Client: The target is a DUF4440 domain-containing protein from Alphaproteobacteria.

Target sequence: MTQSSHLATLSDLNHNYVRSVDQADVKWFDQHLAQDFMNINPDGSRLDRAGFLAQIGRGSVVKEIREHDVKIRLLGDYAVIHARTSYQKPDGTEGAGWYTDDWQLRPEGWRCVSAHVSRS

Starting minibinder: STVERIRELIAIADELERLLGEIEDEEDQRRVARLILRVLKEIKREARKVPRSSPDQEVVEAWFAGYGNFNTYADSPEEVLAIWRELRRQRRRR

Computed backbone of the complex, before any changes:
């Protein structure tokens, strides 16, 4: 698979990650998170794979979560994705954040191994 | 123990959230929301004391997963109330 093909795949995965948070798509995450996945939430909490899936399954109170300024750094069989998020809070005001996600190419395809989320 | 204190604080947070459903006065709702925010912050503080290898991490992770919306998006009593109203709206669709 070429570098250009990997970048296209990672771009699609990044968009689907954001969509899956927005839509509580636990099945998508169950298919794309590594078994050793770890997440750090904006409140500083650390969740393993099972904890993250449970959090996604409870759904989001914010709407229209979108990614912006996406930068994908392909480093061989490893990739780092940086991006900014925007979303509508329940009070109607706009929220924003940043994330850094780490992906690794495994025999079954690209898998997310780490996510770190902040809120601005 | 730390985990017993966390369970007690979660029970308090759950009861305060339930109490919001029984209060009509906006200022009293804001006062309860402020208490919820304080309790959630105290749980977070206690959770940091639980060793990562401890089986008690199951309680910590369940709490973060269950209260993720508040912990992620609420910094004020007004935001707590907005989230609480949205969660009630989502539940009524069922």
């Amino acid at each position: 698979m070429t570098q250009s093909s990997h970048l296209a795949t990672l771009s699609d995965l990044n968009h689907n990650y954001v969509r899956s948070v927005d839509q509580a798509d636990v099945k998508w995450f169950d298919q794309h998170l590594a078994q050793d996945f770890m997440n750090i939430n904006p409140d500083g909490s650390r969740l393993d794979r099972a904890g993250f899936l449970a959090q996604i399954g409870r759904g989001s109170v914010v709407k229209e979560i979108r990614e912006h300024d996406v930068k994908i750094r392909l480093l061989g069989d490893y990739a780092v994705i940086h991006a900014r998020t925007s979303y509508q809070k329940p009070d109607g005001t706009e929220g924003a954040g940043w994330y850094t996600d780490d992906w690794q190419l495994r025999p079954e395809g690209w898998r997310c191994v780490s996510a770190h989320v902040s809120r601005s | 123990s730390t985990v017993e204190r966390i369970r007690e604080l979660i029970a308090i947070a759950d009861e305060l959230e339930r109490l919001l459903g029984e209060i009509e006065d906006e200022e009293d709702q804001r006062r309860v929301a402020r208490l919820i925010l304080r309790v959630l912050k105290e749980i977070k503080r206690e959770a940091r004391k639980v060793p990562r290898s401890s089986p008690d991490q199951e309680v910590v992770e369940a709490w973060f997963a269950g209260y993720g919306n508040f912990n992620t998006y609420a910094d004020s009593p007004e935001e707590v109330l907005a989230i609480w109203r949205e969660l009630r709206r989502q539940r009524r669709r069922r």

Consultant: All the structures and binding outcomes here are computed predictions, not measurements.

Client: The first mutant is I83M, in the binder's helix 4, where the isoleucine rests against target V61. What happens?

Consultant: It is predicted to destabilize the complex greatly, and no reliable binding arrangement emerges. The longer methionine may fit poorly beside that valine.

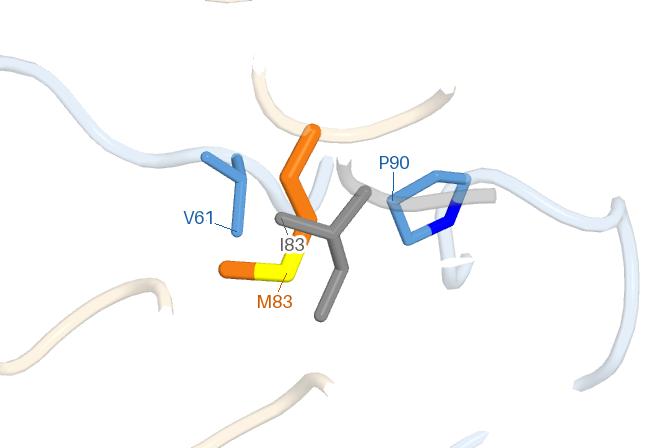
Binder replacement I83M near target V61 and P90, with the old side chain gray, the new one orange and target residues blue. Only one of the repeated predictions is pictured each time, with dashes for its possible hydrogen bonds; some don't hold up in repeat predictions, and the text doesn't count them.

Client: What about Y73S? This helix 3 tyrosine touches target V61, V62 and Y87.

Consultant: Strong destabilization is predicted, with the binder's placement left uncertain. Serine is probably too small to cover the hydrophobic patch under the ring.

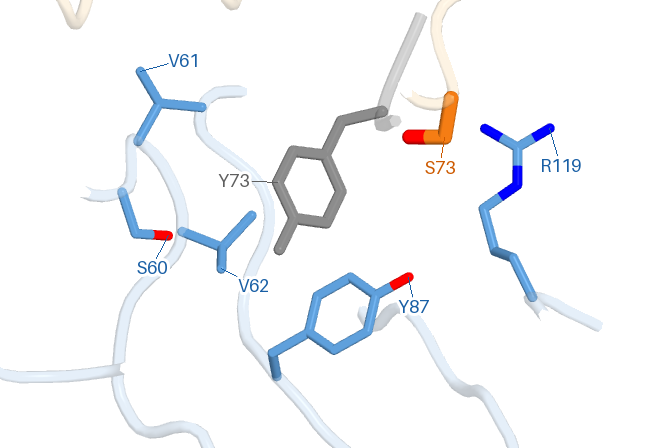
Y73S, overlaid on the earlier design's pose, with target S60, V61, V62, Y87 and R119.

Client: Binder N69, also in helix 3, hydrogen-bonds to the backbone of target G59 and V61 and lies against S60 and V61. How does N69L fare?

Consultant: It is expected to destabilize the complex severely. Its contacts cannot be assigned reliably, but leucine has no amide to bond with that loop's backbone, which is a likely cause.

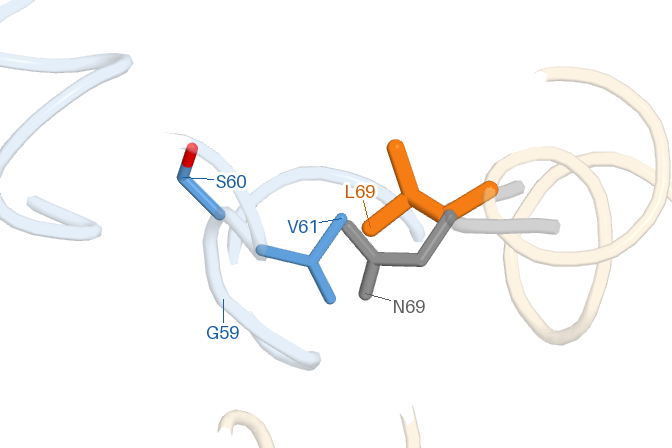
N69L beside target G59, S60 and V61.

Client: And R52K+L87A? The binder's loop residue R52 touches the like-charged target R46, while L87 in helix 4 meets target V61.

Consultant: The pair is predicted to destabilize the complex, and the docking is unclear. Lysine keeps the positive charge and alanine offers less hydrophobic surface, but their effects cannot be separated.

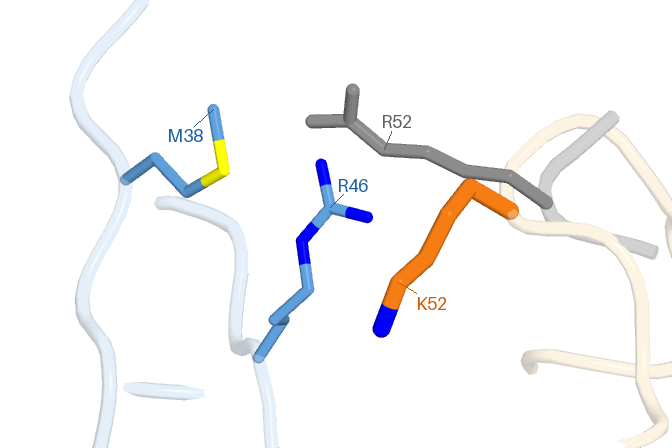
R52K, overlaid on the earlier design's pose, with target M38 and R46.

Client: F64N changes a helix 3 ring that lies against target D43 and S45. What follows?

Consultant: Predicted stability is about the same. The asparagine hydrogen-bonds to target S45, while binder D75 loses its salt bridge to target R119. A polar contact may substitute for the ring on this polar surface. The starting design remains the best design so far.

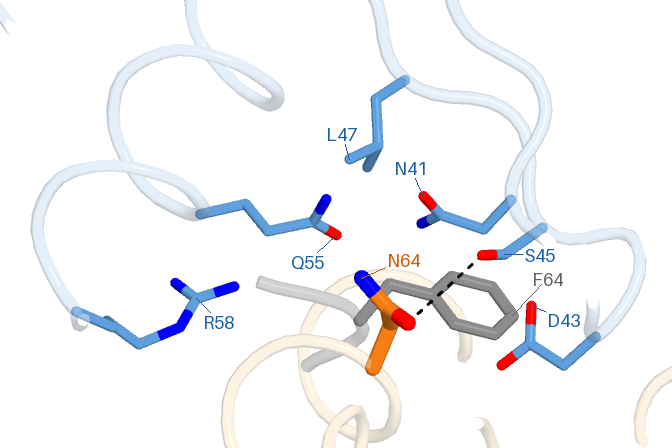
F64N among target N41, D43, S45, L47, Q55 and R58.

Client: How about R52K+E79Y? Binder R52 adjoins target R46, and E79 in helix 4 forms a salt bridge with target K89 while sitting near the target's acidic D91.

Consultant: Together they are predicted to destabilize the complex, leaving no dependable pose. Losing the salt bridge may outweigh any relief from repulsion, though R52K could also contribute.

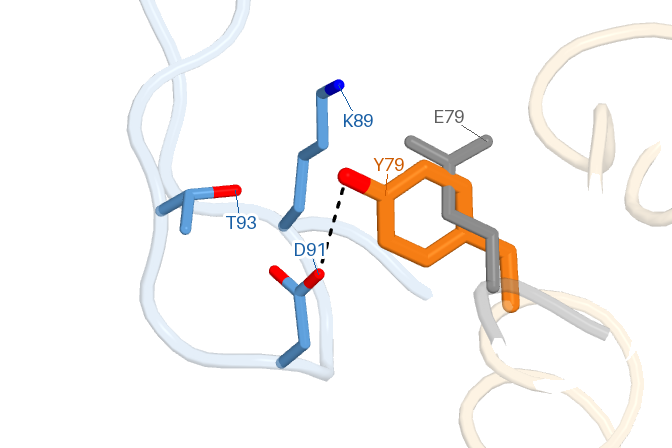
E79Y near target K89, D91 and T93.

Client: Binder E86, in helix 4, touches target V61 and P90. What does E86F do?

Consultant: It leaves computed stability essentially unchanged and is not kept. The ring meets target S60 and V61, but binder I83 loses touch with V61, so one contact may simply replace another.

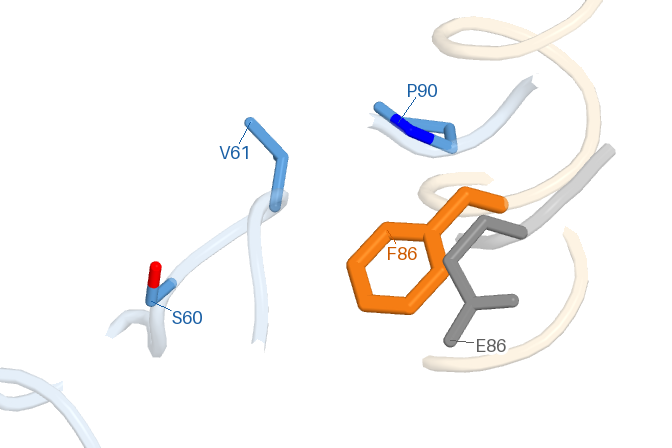
E86F with target S60, V61 and P90.

Client: What of I83V, at the helix 4 isoleucine that contacts target V61?

Consultant: This replacement is predicted to stabilize the complex, and it is carried forward in the best design so far. Valine touches the same target residue, so the contacts alone don't explain the gain. Considering I83M too, a compact side chain may fit more comfortably.

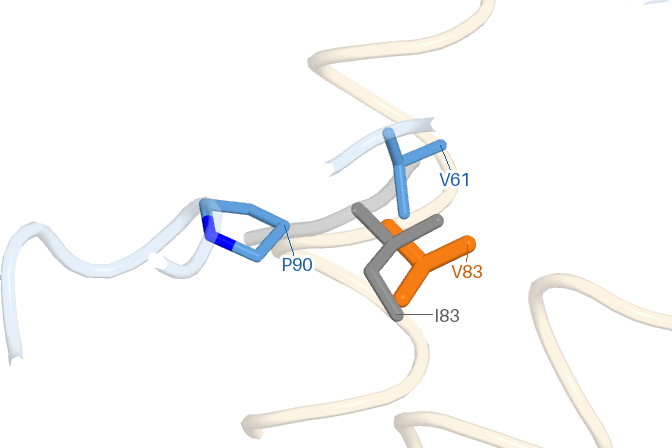
I83V beside target V61 and P90.

Client: On that background, what does N71K do? The helix 3 asparagine sits against target D43.

Consultant: The prediction is a large destabilization, without a trustworthy pose. Lysine near aspartate looks attractive by charge, but its length may not suit the site.

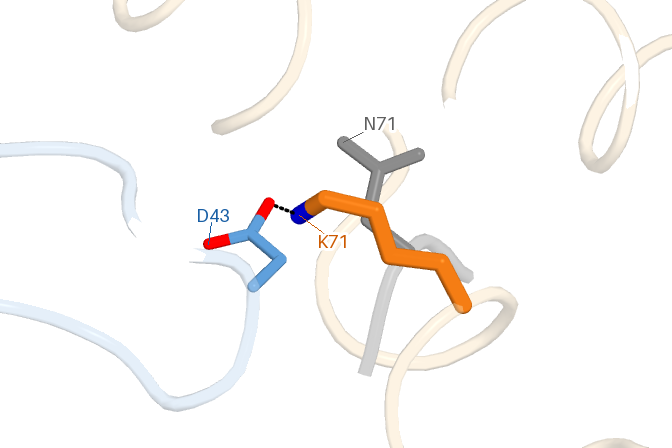
N71K next to target D43.

Client: And E79R? In the best design so far, this helix 4 glutamate lies near the like-charged target D91.

Consultant: Reversing the charge is predicted to destabilize the complex, and the new contacts are uncertain. Arginine might attract target D91, but it could also be repelled by target K89, the glutamate's partner in the starting design.

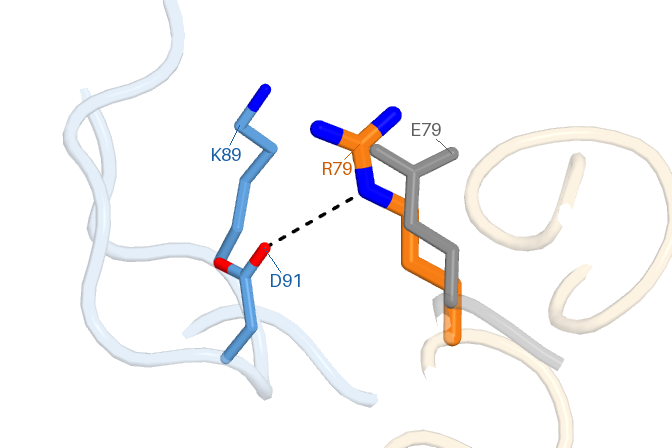
E79R with target K89 and D91.

Client: Y73I replaces the binder ring that meets target V61, V62 and Y87. How does it do?

Consultant: It is expected to destabilize the complex, with no clear docking. Since both serine and isoleucine fall short, the patch seems to favor tyrosine's broad ring, or perhaps its hydroxyl, over hydrophobicity alone.

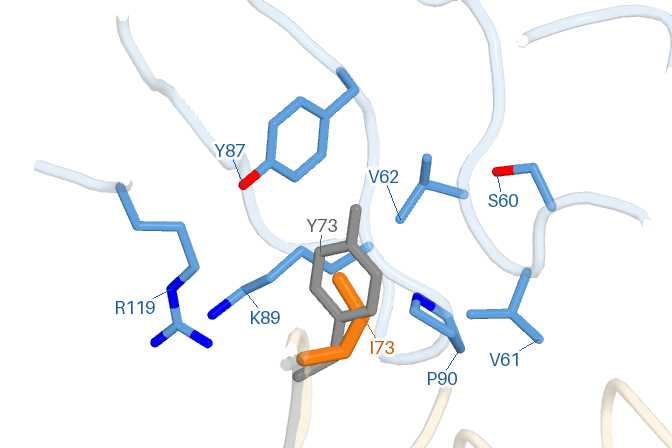
Y73I among target S60, V61, V62, Y87, K89, P90 and R119.

Client: In helix 4, binder L87 touches target V61, and binder Q90 hydrogen-bonds to the backbone of target S60. What about L87R+Q90E?

Consultant: This mutant is predicted to destabilize the complex sharply and cannot be placed with confidence. Arginine brings charge to a hydrophobic contact, and glutamate cannot donate a hydrogen bond as glutamine can. Either or both could be responsible.

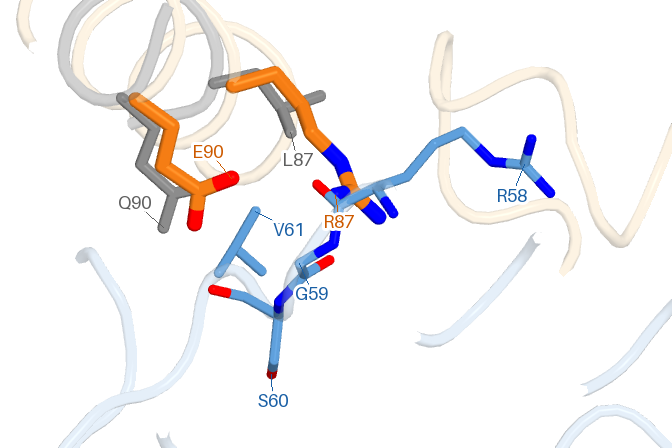
L87R+Q90E, overlaid on the earlier design's pose, with target R58, G59, S60 and V61.

Client: What happens with N71H, at the helix 3 position against target D43?

Consultant: Histidine is predicted to destabilize the complex, and the binding geometry is unresolved. Like lysine, it is larger than asparagine, which suggests limited room here.

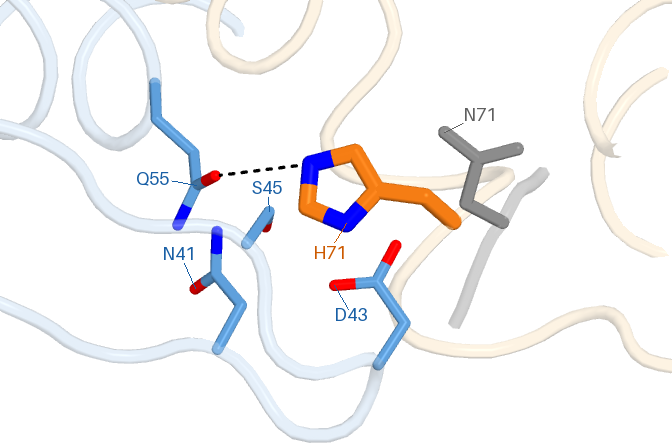
N71H near target N41, D43, S45 and Q55.

Client: And E86D? That helix 4 glutamate currently touches target V61.

Consultant: A major destabilization is predicted, with no credible pose. The charge is unchanged, so reach may be what matters: glutamate and phenylalanine both extend to the valine, while aspartate may not. Aspartate is also less favorable in helices.

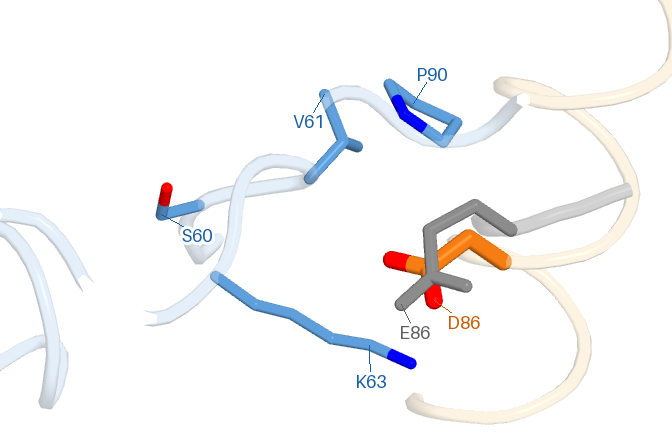
E86D with target S60, V61, K63 and P90.

Client: Binder E61, in helix 3, sits close to the like-charged target D48. What does E61Q give?

Consultant: It is predicted to stabilize the complex greatly, and joins I83V in the best design so far. The glutamine rests against target L47 and hydrogen-bonds to the backbone of D48. Target Q55 also gains a backbone hydrogen bond from binder F64 and a contact with binder A65. Removing the repulsion probably lets this part of the helix settle onto the target.

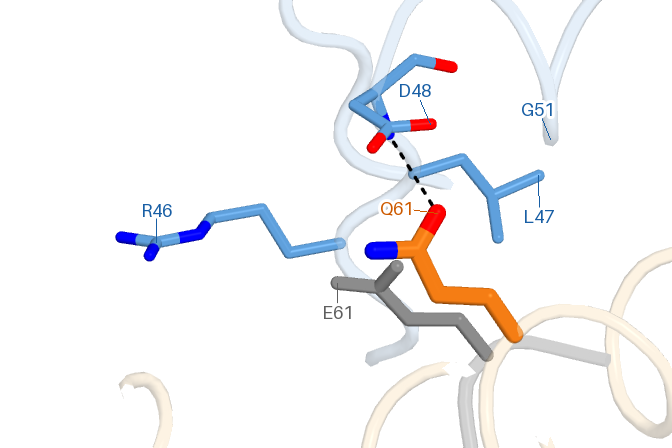
E61Q beside target R46, L47, D48 and G51.

Client: How about A65V+T72Q, both in helix 3? A65 touches target Q55, while T72 touches target P42 and hydrogen-bonds through its backbone to target R119.

Consultant: The pair is predicted to stabilize the complex, and both are kept. V65 contacts target G51, A54 and Q55, and Q72 lies against target N41 and D43. Binder Q61 adds a hydrogen bond to target D48 and a contact with G51. Fuller packing along the target's helix is a plausible reason, but neither replacement can be credited alone.

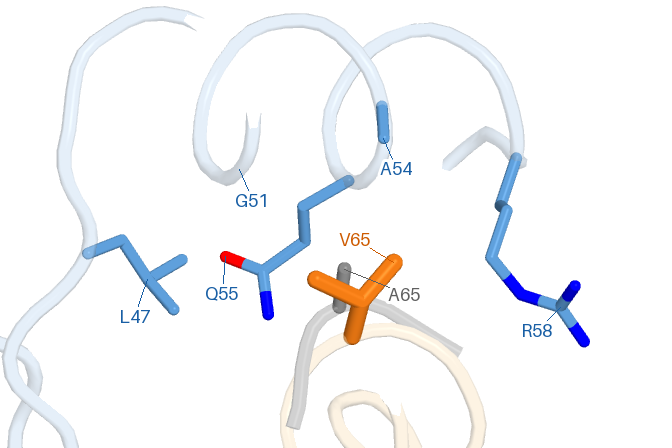
A65V with target L47, G51, A54, Q55 and R58.

Client: What about R52E+G66R? The binder's loop residue R52 still adjoins target R46, and G66 in helix 3 hydrogen-bonds through its backbone to target R58.

Consultant: The complex is predicted to be about as stable as before, so neither is kept. E52 forms a salt bridge with target R46, and R66 lies against target R58. Target Q55 gains a hydrogen bond with binder Q72 but loses the one with the backbone of binder F64. The new attraction may be offset by bringing two arginines together.

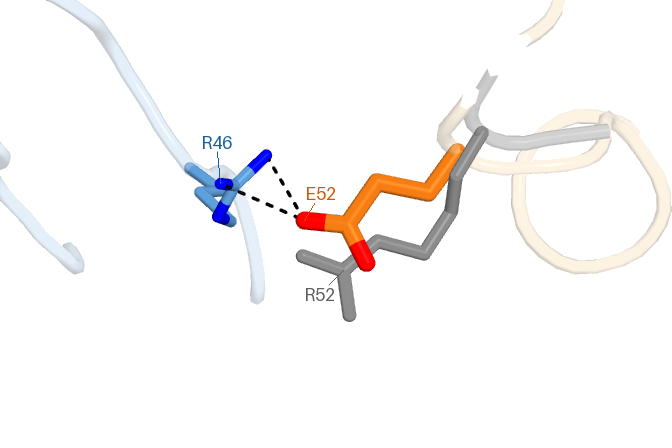
R52E next to target R46.

Client: How does N69L behave in the best design so far? The asparagine still bonds to the backbone of target G59 and V61 and touches S60 and V61.

Consultant: It is predicted to destabilize this complex too. Leucine keeps contact with target V61 but loses the backbone hydrogen bonds, and a new bond between binder Q72 and target Q55 apparently does not compensate.

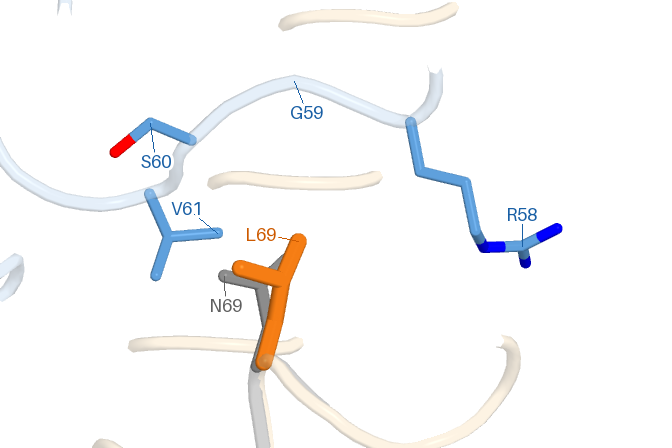
N69L with target R58, G59, S60 and V61.

Client: Which design is best overall?

Consultant: The one carrying E61Q+A65V+T72Q+I83V. It is predicted to form a far more stable complex than the starting design, and its interface is modelled with confidence.

Final sequence: STVERIRELIAIADELERLLGEIEDEEDQRRVARLILRVLKEIKREARKVPRSSPDQEVVQAWFVGYGNFNQYADSPEEVLAVWRELRRQRRRR

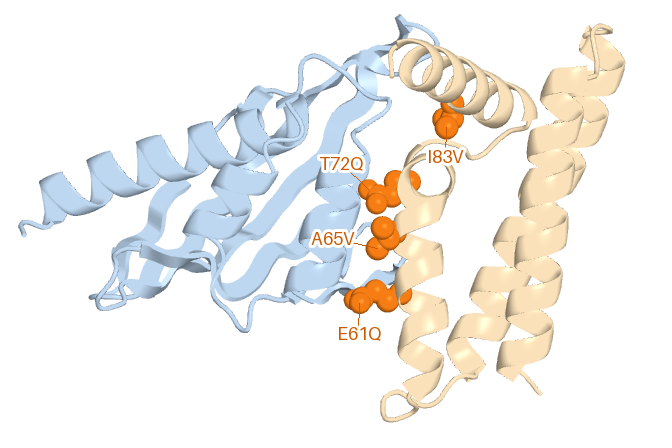
The whole final complex, with the target pale blue, the binder pale orange and the side chains that differ from the start as orange spheres.

Client: So what does this target want from a binder?

Consultant: The predictions favor helices 3 and 4 gathering around target V61. In helix 3, that means an asparagine at 69 to bond with the target loop's backbone, and a tyrosine at 73 to cover target V61, V62 and Y87. In helix 4, they favor a compact valine at 83, a side chain with enough reach at 86, and glutamate at 79 near target K89. Binder L87 and Q90 look worth keeping, though that evidence comes only from paired replacements.

Elsewhere on helix 3, the clearest predicted gain comes from a neutral glutamine at 61 facing target D48. Valine at 65 and glutamine at 72 are favored as a pair, and a small asparagine at 71 suits target D43. Binder position 64 tolerates either phenylalanine or asparagine.

The predictions argue against a negative charge at binder position 61, leucine at 69, larger residues at 71, removing the ring at 73, reversing the charge at 79, lengthening 83 or shortening 86. They also caution against choosing by charge alone, since an opposite charge nearby brings no expected gain at 71 or 79.